Student: What surface does this 75-residue minibinder cover on its target, the phosphocarrier protein HPr from Thermoproteota?

The target is: MARKRTAVKLMNELGLSGRAASLFVETARKFKSHIIVQKDGEKADAKNLHKVLSLHAECGHTIVITAEGPDAEEAVSELVSLVKNRFGEMKKFRM

The starting binder is: SLEAFLREYRRRIDALARRFPGSPRKLLRLDFAAIFLDSLPEHRGIARRRGLSAEEYARRVMADYYDWVLEEERQ

In silico complex, binder last:
Amino acid sequence: MARKRTAVKLMNELGLSGRAASLFVETARKFKSHIIVQKDGEKADAKNLHKVLSLHAECGHTIVITAEGPDAEEAVSELVSLVKNRFGEMKKFRM
Amino acid sequence: SLEAFLREYRRRIDALARRFPGSPRKLLRLDFAAIFLDSLPEHRGIARRRGLSAEEYARRVMADYYDWVLEEERQ
């Protein structure tokens, strides 16, 4: 069993909420590994949207992604890439 | 009211789901939207910190979900 842990900063407007959080969860569910995302010591199962939303992780916050399992490195790599690409580019809606 | 607002969006999610009965991915994304709406009272602190009312925040997020569900998949 592999274990991988990486910190990454949220740079999209709404952070880990809304569509971005849902895409994060959808992506995490592709992997067999157990995946935890945490902010300031609060932990959430990355495959559970309600728990991820409860982190209240916003733009500028650093989250830590930890995966443990047969595909842990791939899981963390893909999730970190998603965060760094701002969850599919800068879809900003002017209010 | 926030209650009336959430009720209207739940109605819209249900209607949109009926348009895609054979698309598990689109239906899952709509389930995510419903979870977001159900949890909004607990998570609206993000909206306040950005100067948005809960309704304005939800409207913005729901527009993203609609775009996401209606996008052609480019795999």
């Amino acid at each position: 069993m592999a274990r991988k842990r990486t910190a990454v900063k949220l740079m999209n407007e709404l952070g880990l909420s809304g569509r971005a959080a849902s895409l994060f969860v959808e992506t995490a569910r592709k992997f067999k590994s157990h995946i935890i995302v945490q902010k300031d010591g609060e932990k959430a199962d990355a495959k559970n949207l309600h728990k991820v939303l409860s982190l209240h992780a916003e733009c500028g916050h650093t989250i830590v992604i930890t995966a443990e399992g047969p595909d842990a490195e791939e899981a963390v790599s893909e999730l970190v890439s998603l965060v760094k690409n701002r969850f599919g580019e800068m879809k900003k809606f002017r209010m | 009211s926030l209650e009336a607002f959430l009720r209207e969006y739940r109605r819209r999610i249900d209607a949109l789901a009926r348009r895609f009965p054979g698309s598990p991915r689109k239906l899952l994304r709509l389930d995510f939207a419903a979870i977001f709406l159900d949890s909004l009272p607990e998570h609206r602190g993000i909206a306040r910190r950005r100067g948005l009312s809960a309704e304005e925040y939800a409207r913005r997020v729901m527009a993203d979900y609609y775009d996401w569900v209606l996008e052609e998949e480019r795999q």

Tutor: It covers a patch of helices and loops, including the target's Gly18, Ser22 and hydrophobic Leu23, Val25, Leu49 and Leu53, with charges at Glu13, Arg19, Glu26 and Glu58. The binder meets it with its second and third helices. Every structure and binding change here is a computational prediction, not an observation.

Student: If the binder acquires Leu28→Lys/Phe32→Val, which way does binding move?

Tutor: Sharply downward, by prediction. Both sit in helix 2, where Leu28 only grazes the target but Phe32 lies against target Ser22, Val25, Glu26, Arg29 and Leu49. The mutant has no reliable pose. Valine may be too small to replace the ring, though lysine could contribute.

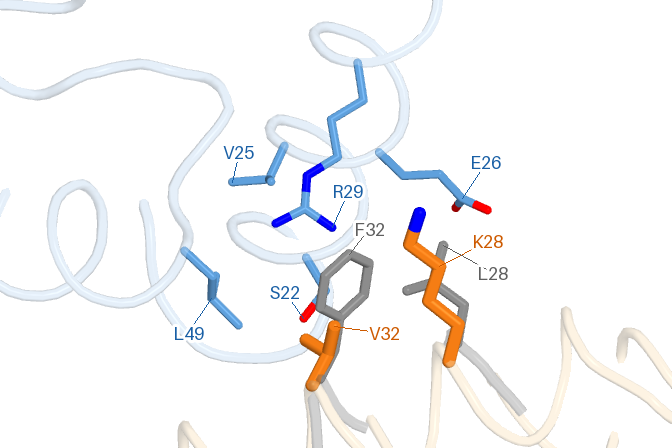
Leu28→Lys/Phe32→Val near target Val25, Glu26 and Leu49, with old side chains gray, new ones orange and target residues blue. Only one of the repeated predictions is pictured each time, with dashes for its possible hydrogen bonds; a bond that most other predictions lack is treated as absent in the text.

Student: Should Ile46→Gly/Met62→Val be considered a gain-of-binding mutant?

Tutor: No, it is predicted to lose binding. Ile46 in helix 2 brushes target Ser17, His56 and Glu58, while Met62 in helix 3 has no steady contact. The new pose is uncertain, and these contacts explain little; glycine may loosen the helix.

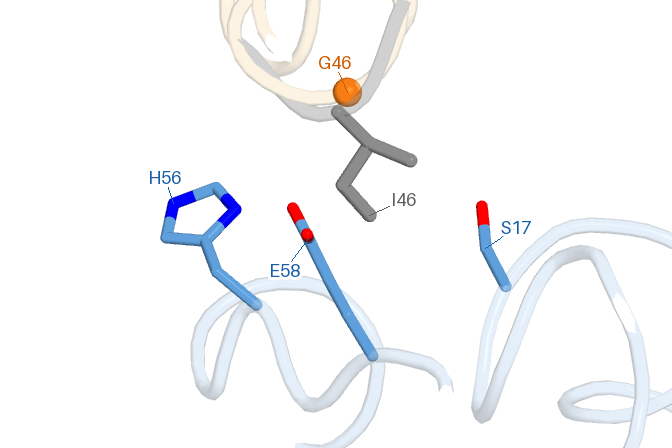
Ile46→Gly near target Ser17, His56 and Glu58.

Student: In what direction, if any, does Asp64→Phe/Trp68→Gln move binding?

Tutor: Far downward, in the model. On helix 3, Asp64 rests against target Arg19, and Trp68 covers target Arg19, Ser22, Leu23 and Glu26. The mutant cannot be placed confidently, but losing either the broad ring or an acid beside arginine could hurt.

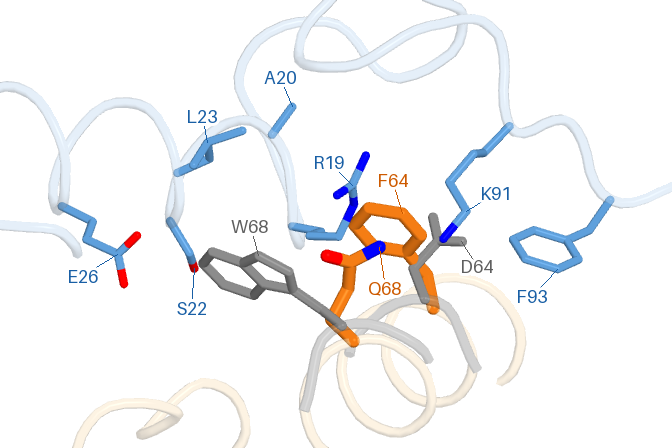
Asp64→Phe/Trp68→Gln laid onto the earlier pose, near target Arg19, Ser22, Leu23 and Glu26.

Student: Suppose the binder acquires Ser39→Thr/Glu42→Gly. Where does binding go?

Tutor: Downward, the model predicts. Both helix 2 residues start with marginal contacts. Thr39 adds packing against target His50 and Ser54 and a backbone hydrogen bond to His56, while Gly42 only skims His56. However, binder Phe32 loses target Val25 and Glu26, which may outweigh the additions.

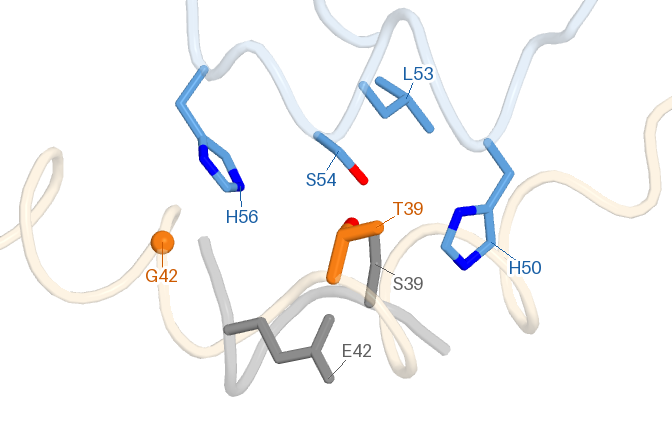
Ser39→Thr/Glu42→Gly near target His50, Ser54 and His56, with the old binder laid onto the new pose.

Student: Does Ile35→Met/Arg60→Ser count as a gain?

Tutor: No, predicted binding falls heavily, with no dependable pose. Ile35 in helix 2 sits against target Leu49 and His50, and Arg60 in helix 3 forms a salt bridge with target Glu13. Serine cannot supply that charge, and flexible methionine may fit less snugly.

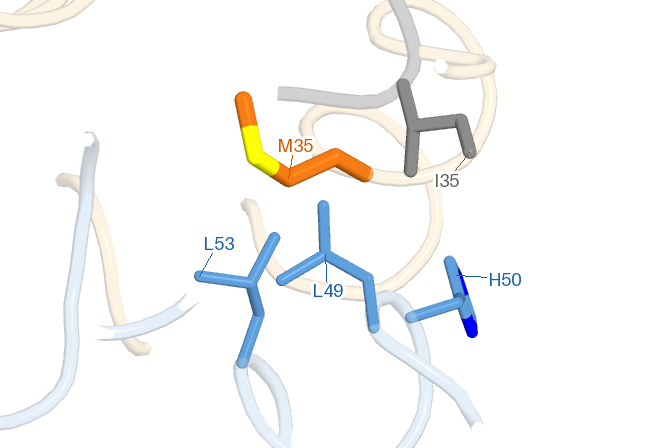
Ile35→Met laid onto the earlier pose, near target Leu49, His50 and Leu53.

Student: Which way, if any, does Arg29→Ala/Phe36→Leu move binding?

Tutor: Steeply downward, as computed. Helix 2 gives up the arginine that pairs with target Glu26 and the ring lying on target Gly18. The resulting pose is unclear, and either mutation could be responsible.

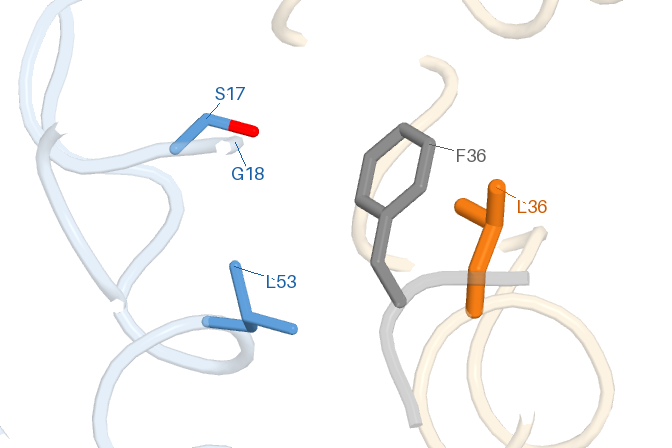
Phe36→Leu laid onto the earlier pose, near target Ser17, Gly18 and Leu53.

Student: What if the binder acquires Pro21→Ala/Phe36→His?

Tutor: Predicted binding rises greatly, making this the best design so far, and both mutations carry forward. His36 keeps target Gly18, adds Ser17 and Leu53, and hydrogen-bonds to the Gly18 backbone, although binder Tyr57 and Val61 lose contacts. A polar side chain may suit that exposed backbone. Loop position 21 has no steady contact either way, but could matter indirectly.

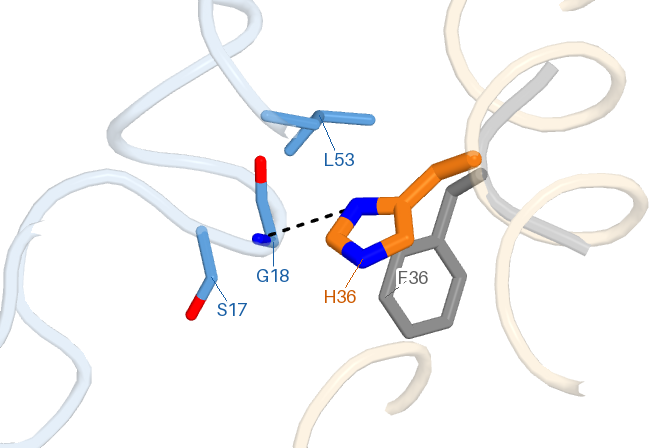
Phe36→His near target Ser17, Gly18 and Leu53.

Student: On that background, is Trp68→His/Gln75→Ile a gain-of-binding mutant?

Tutor: No, the expected loss is large. His68 retains none of tryptophan's packing, and terminal position 75 has no steady contact before or after. The smaller ring probably cannot span the target helix from Arg19 to Glu26.

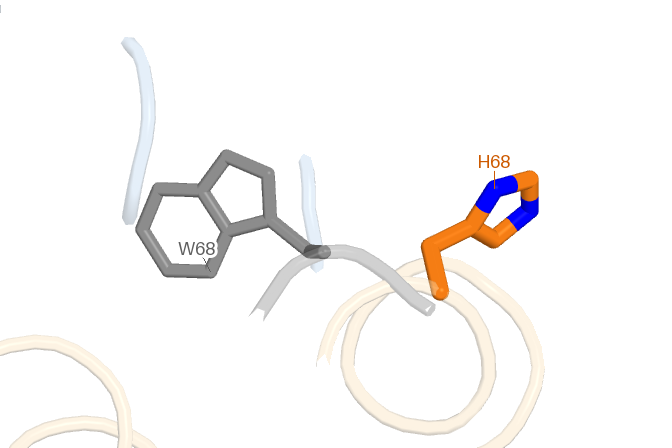
Trp68→His, with the old binder laid onto the new pose and no target residue drawn.

Student: In what direction does Arg29→Asn/Arg50→Asp move binding?

Tutor: Strongly downward, by prediction. Asn29 loses the salt bridge to target Glu26, though binder Arg25 takes it up. Arg50 in helix 2 hydrogen-bonds to the target's Glu13 backbone, whereas Asp50 puts a negative charge near target Glu58, which also loses its bridge to binder Arg49. Repulsion plausibly contributes.

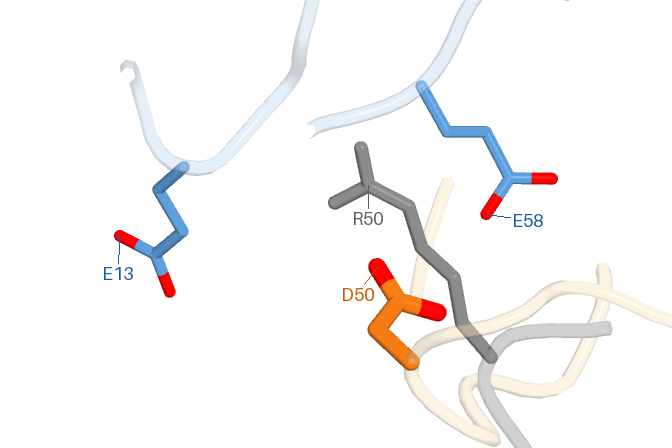
Arg50→Asp near target Glu13 and Glu58, with the old binder laid onto the new pose.

Student: If the best design so far acquires Ile35→Trp/Ile46→Val, what happens?

Tutor: Modelled binding drops sharply. Trp35 keeps target His50 but loses Leu49, and the shorter Val46 loses the contact Ile46 now makes with target His56. Shape seems to matter more than hydrophobic bulk.

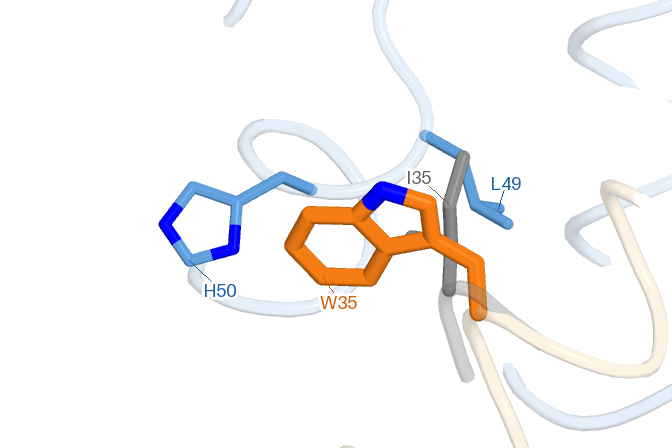
Ile35→Trp near target Leu49 and His50.

Student: Should Arg49→Asn/Asp64→Met be considered a gain?

Tutor: No, it is predicted to bind far more weakly, and no pose is trustworthy. Arg49 in helix 2 pairs with target Glu58, and Asp64 lies against target Arg19. Neutral replacements presumably spoil that charge matching.

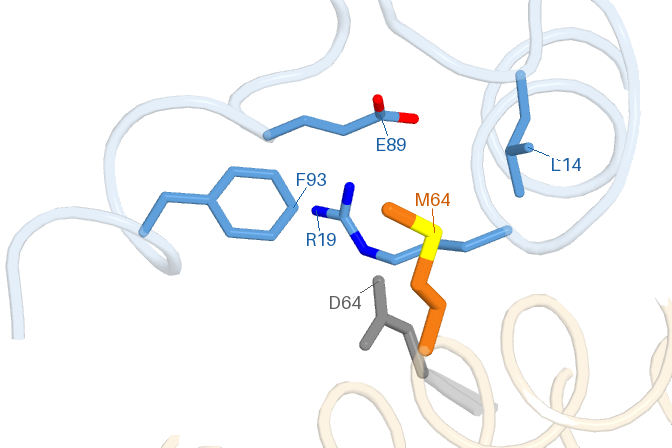
Asp64→Met near target Leu14, Arg19, Glu89 and Phe93.

Student: Where, if anywhere, does His43→Arg/Trp68→Arg move binding?

Tutor: Downward, in the model. In helix 2, Arg43 keeps target His56 and trades packing on target Leu53 for a hydrogen bond to its backbone. Arg68 replaces the ring's broad packing with a positive charge near target Arg19, probably an unfavorable exchange. Binder Tyr65 also loses its hydrogen bonds to target Gly18 and Ser22.

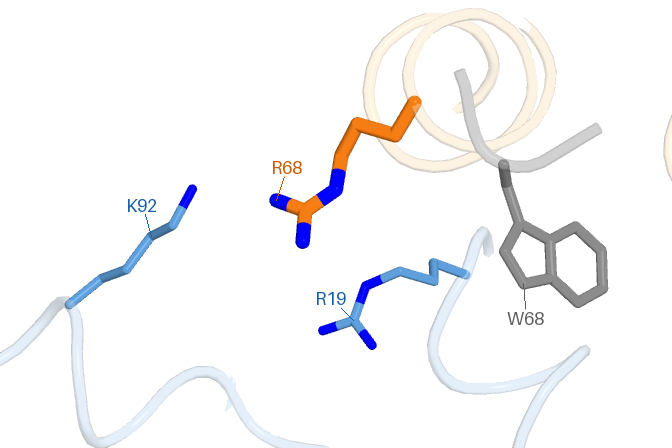
Trp68→Arg near target Arg19 and Lys92, with the old binder laid onto the new pose.

Student: Suppose the design acquires Ser39→Val/Arg60→His. Which way does binding go?

Tutor: Far downward, as computed. Val39 gains packing against target His50 and Leu53, but His60 meets target Glu13 through a hydrogen bond and packing instead of a salt bridge, and binder Ile46 loses target His56. Together with the Ser60 mutant, this suggests the positive charge matters.

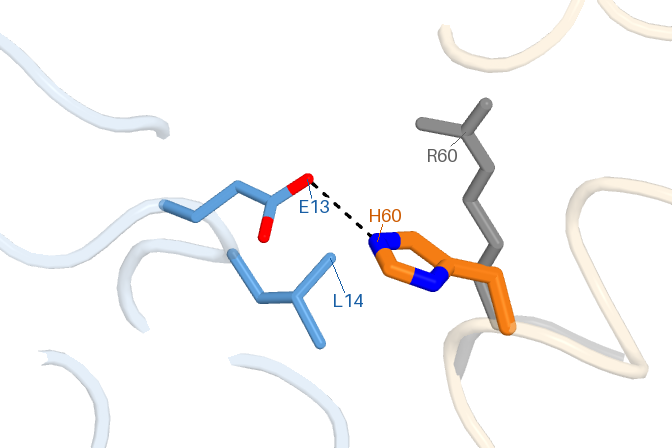
Arg60→His near target Glu13 and Leu14.

Student: Is Leu28→Trp/His36→Thr a gain-of-binding mutant?

Tutor: No, predicted binding is about level, so neither mutation is kept. Trp28 finds no steady contact. Thr36 gives up histidine's packing and its hydrogen bond to target Gly18, only grazing the surface, so those interactions appear dispensable.

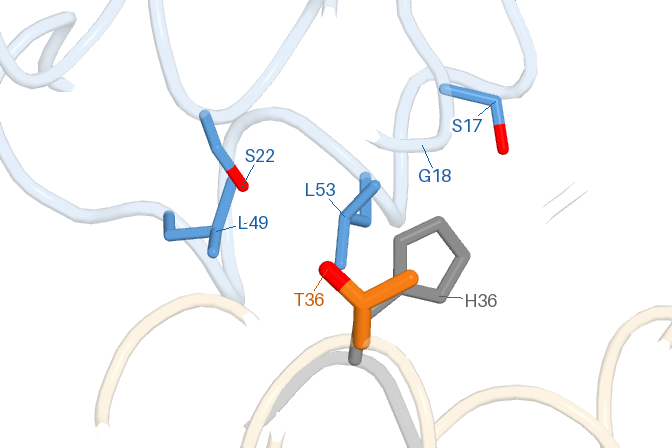
His36→Thr near target Ser17, Gly18, Ser22, Leu49 and Leu53.

Student: In what direction, if any, does Phe32→Asn/Ile46→Asn move binding?

Tutor: Steeply downward, the model predicts. Asn32 hydrogen-bonds to target Ser22 and keeps Leu49, but loses Val25, Glu26 and Arg29. Asn46 swaps packing on target His56 for a hydrogen bond. These polar contacts apparently cannot repay the lost nonpolar surface.

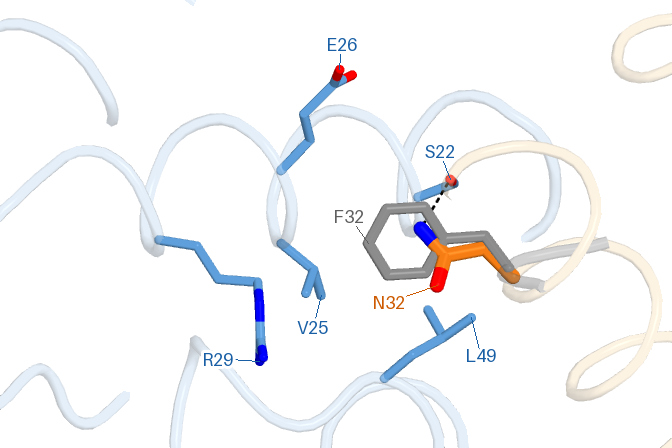
Phe32→Asn near target Ser22, Val25, Glu26, Arg29 and Leu49.

Student: What if the design acquires His36→Ser/His43→Arg?

Tutor: Predicted binding moves upward, and both mutations join the best design so far. Ser36 only brushes target Gly18 and Leu53, Arg43 replaces histidine's packing with a hydrogen bond to the Leu53 backbone, and binder Asp64 gains a salt bridge with target Arg19. A small residue may let the helices settle better, though neither mutation is tested alone.

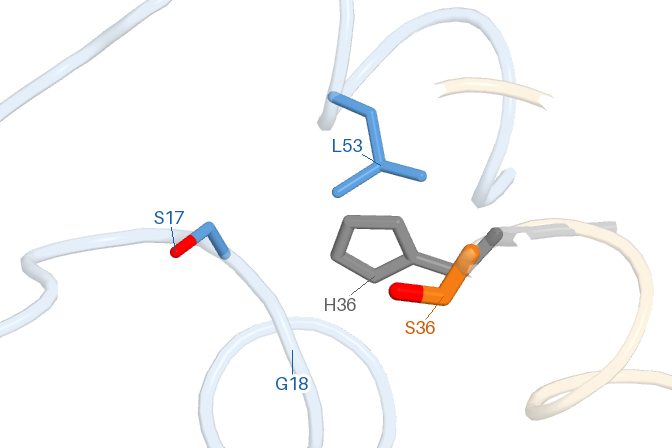
His36→Ser near target Ser17, Gly18 and Leu53.

Student: Does Ser36→Phe/Arg74→Gln count as a gain?

Tutor: No, the computed loss is large. Phe36 adds packing against target Gly18 and Leu53, and position 74 in the tail has no steady contact either way. The contacts do not explain the loss, but it fits a preference for smaller, polar residues at 36.

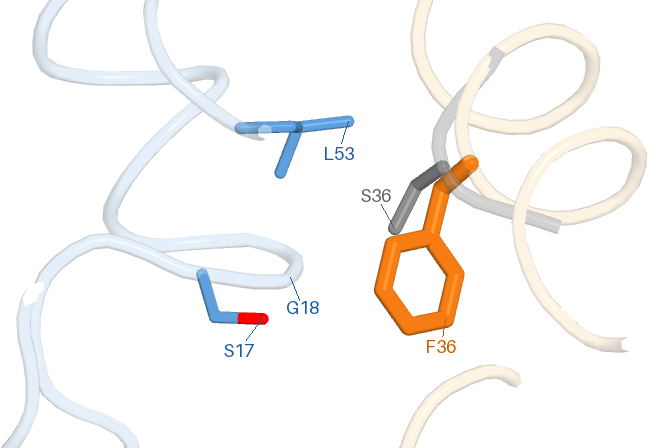
Ser36→Phe near target Ser17, Gly18 and Leu53.

Student: Which way does Arg29→Met/Phe32→Asn move binding?

Tutor: Sharply downward, by prediction. Met29 loses the salt bridge to target Glu26. Asn32 hydrogen-bonds to that glutamate but keeps only target Leu49 from the ring's packing. Binder Trp68 also loses Glu26, and Asp64 its salt bridge, suggesting that the disturbance spreads.

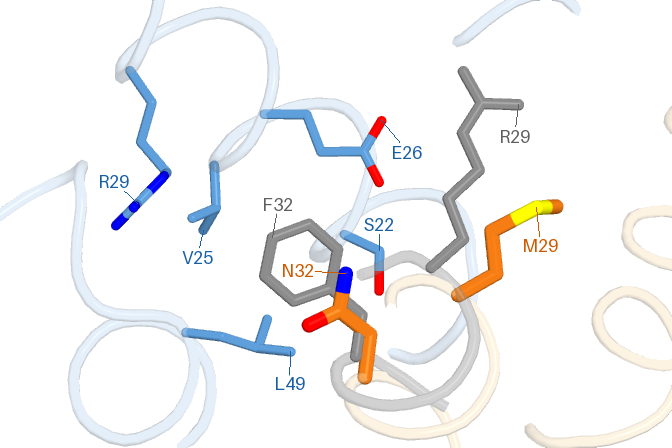
Arg29→Met/Phe32→Asn near target Val25, Glu26 and Leu49.

Student: If the design acquires Phe32→Glu/Ile35→His, where does binding go?

Tutor: Far downward in the model, with no convincing pose. Both original side chains lie against target Leu49, which polar replacements probably cover poorly. Glu32 might also repel target Glu26.

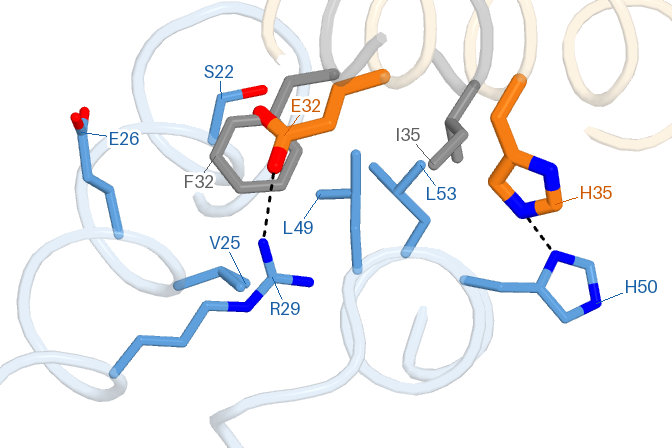
Phe32→Glu/Ile35→His near target Val25, Glu26, Leu49 and His50.

Student: Which design is best overall?

Tutor: The one carrying Pro21→Ala/Phe36→Ser/His43→Arg, which has a confidently modelled interface and is predicted to bind far better than the start.

Its sequence is: SLEAFLREYRRRIDALARRFAGSPRKLLRLDFAAISLDSLPERRGIARRRGLSAEEYARRVMADYYDWVLEEERQ

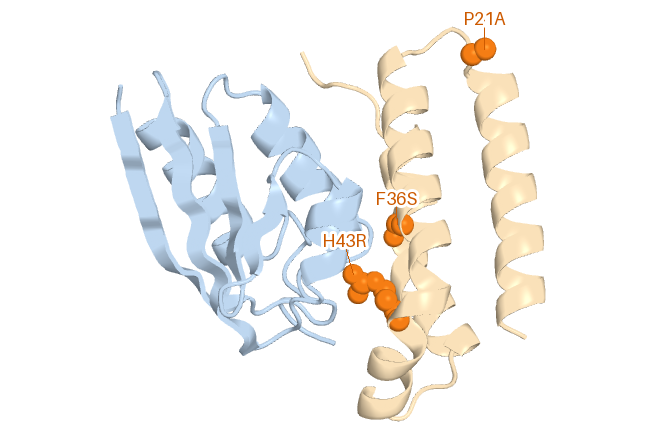
The whole final complex, with the target pale blue, the binder pale orange and side chains that differ from the start as orange spheres.

Student: What does this target want from a binder?

Tutor: Since the mutations come in pairs, each preference is an inference. The predictions favor large aromatics at binder positions 32 and 68, covering the target helix around Ser22 and Glu26, with Tyr65 hydrogen-bonding alongside. They favor isoleucine at 35 against target Leu49 and His50, and at 46 against target His56.

Around that core, they favor binder arginines at 29, 49 and 60, facing target Glu26, Glu58 and Glu13 respectively, and binder Asp64 facing target Arg19. The binder's Arg43 and Arg50 reach the target backbone, and position 36, over target Gly18, does best with a modest polar residue such as serine.

They disfavor bulky hydrophobic residues at 36, shrinking or charging the aromatic anchors, removing salt bridges, placing like charges together and putting glycine into helix 2.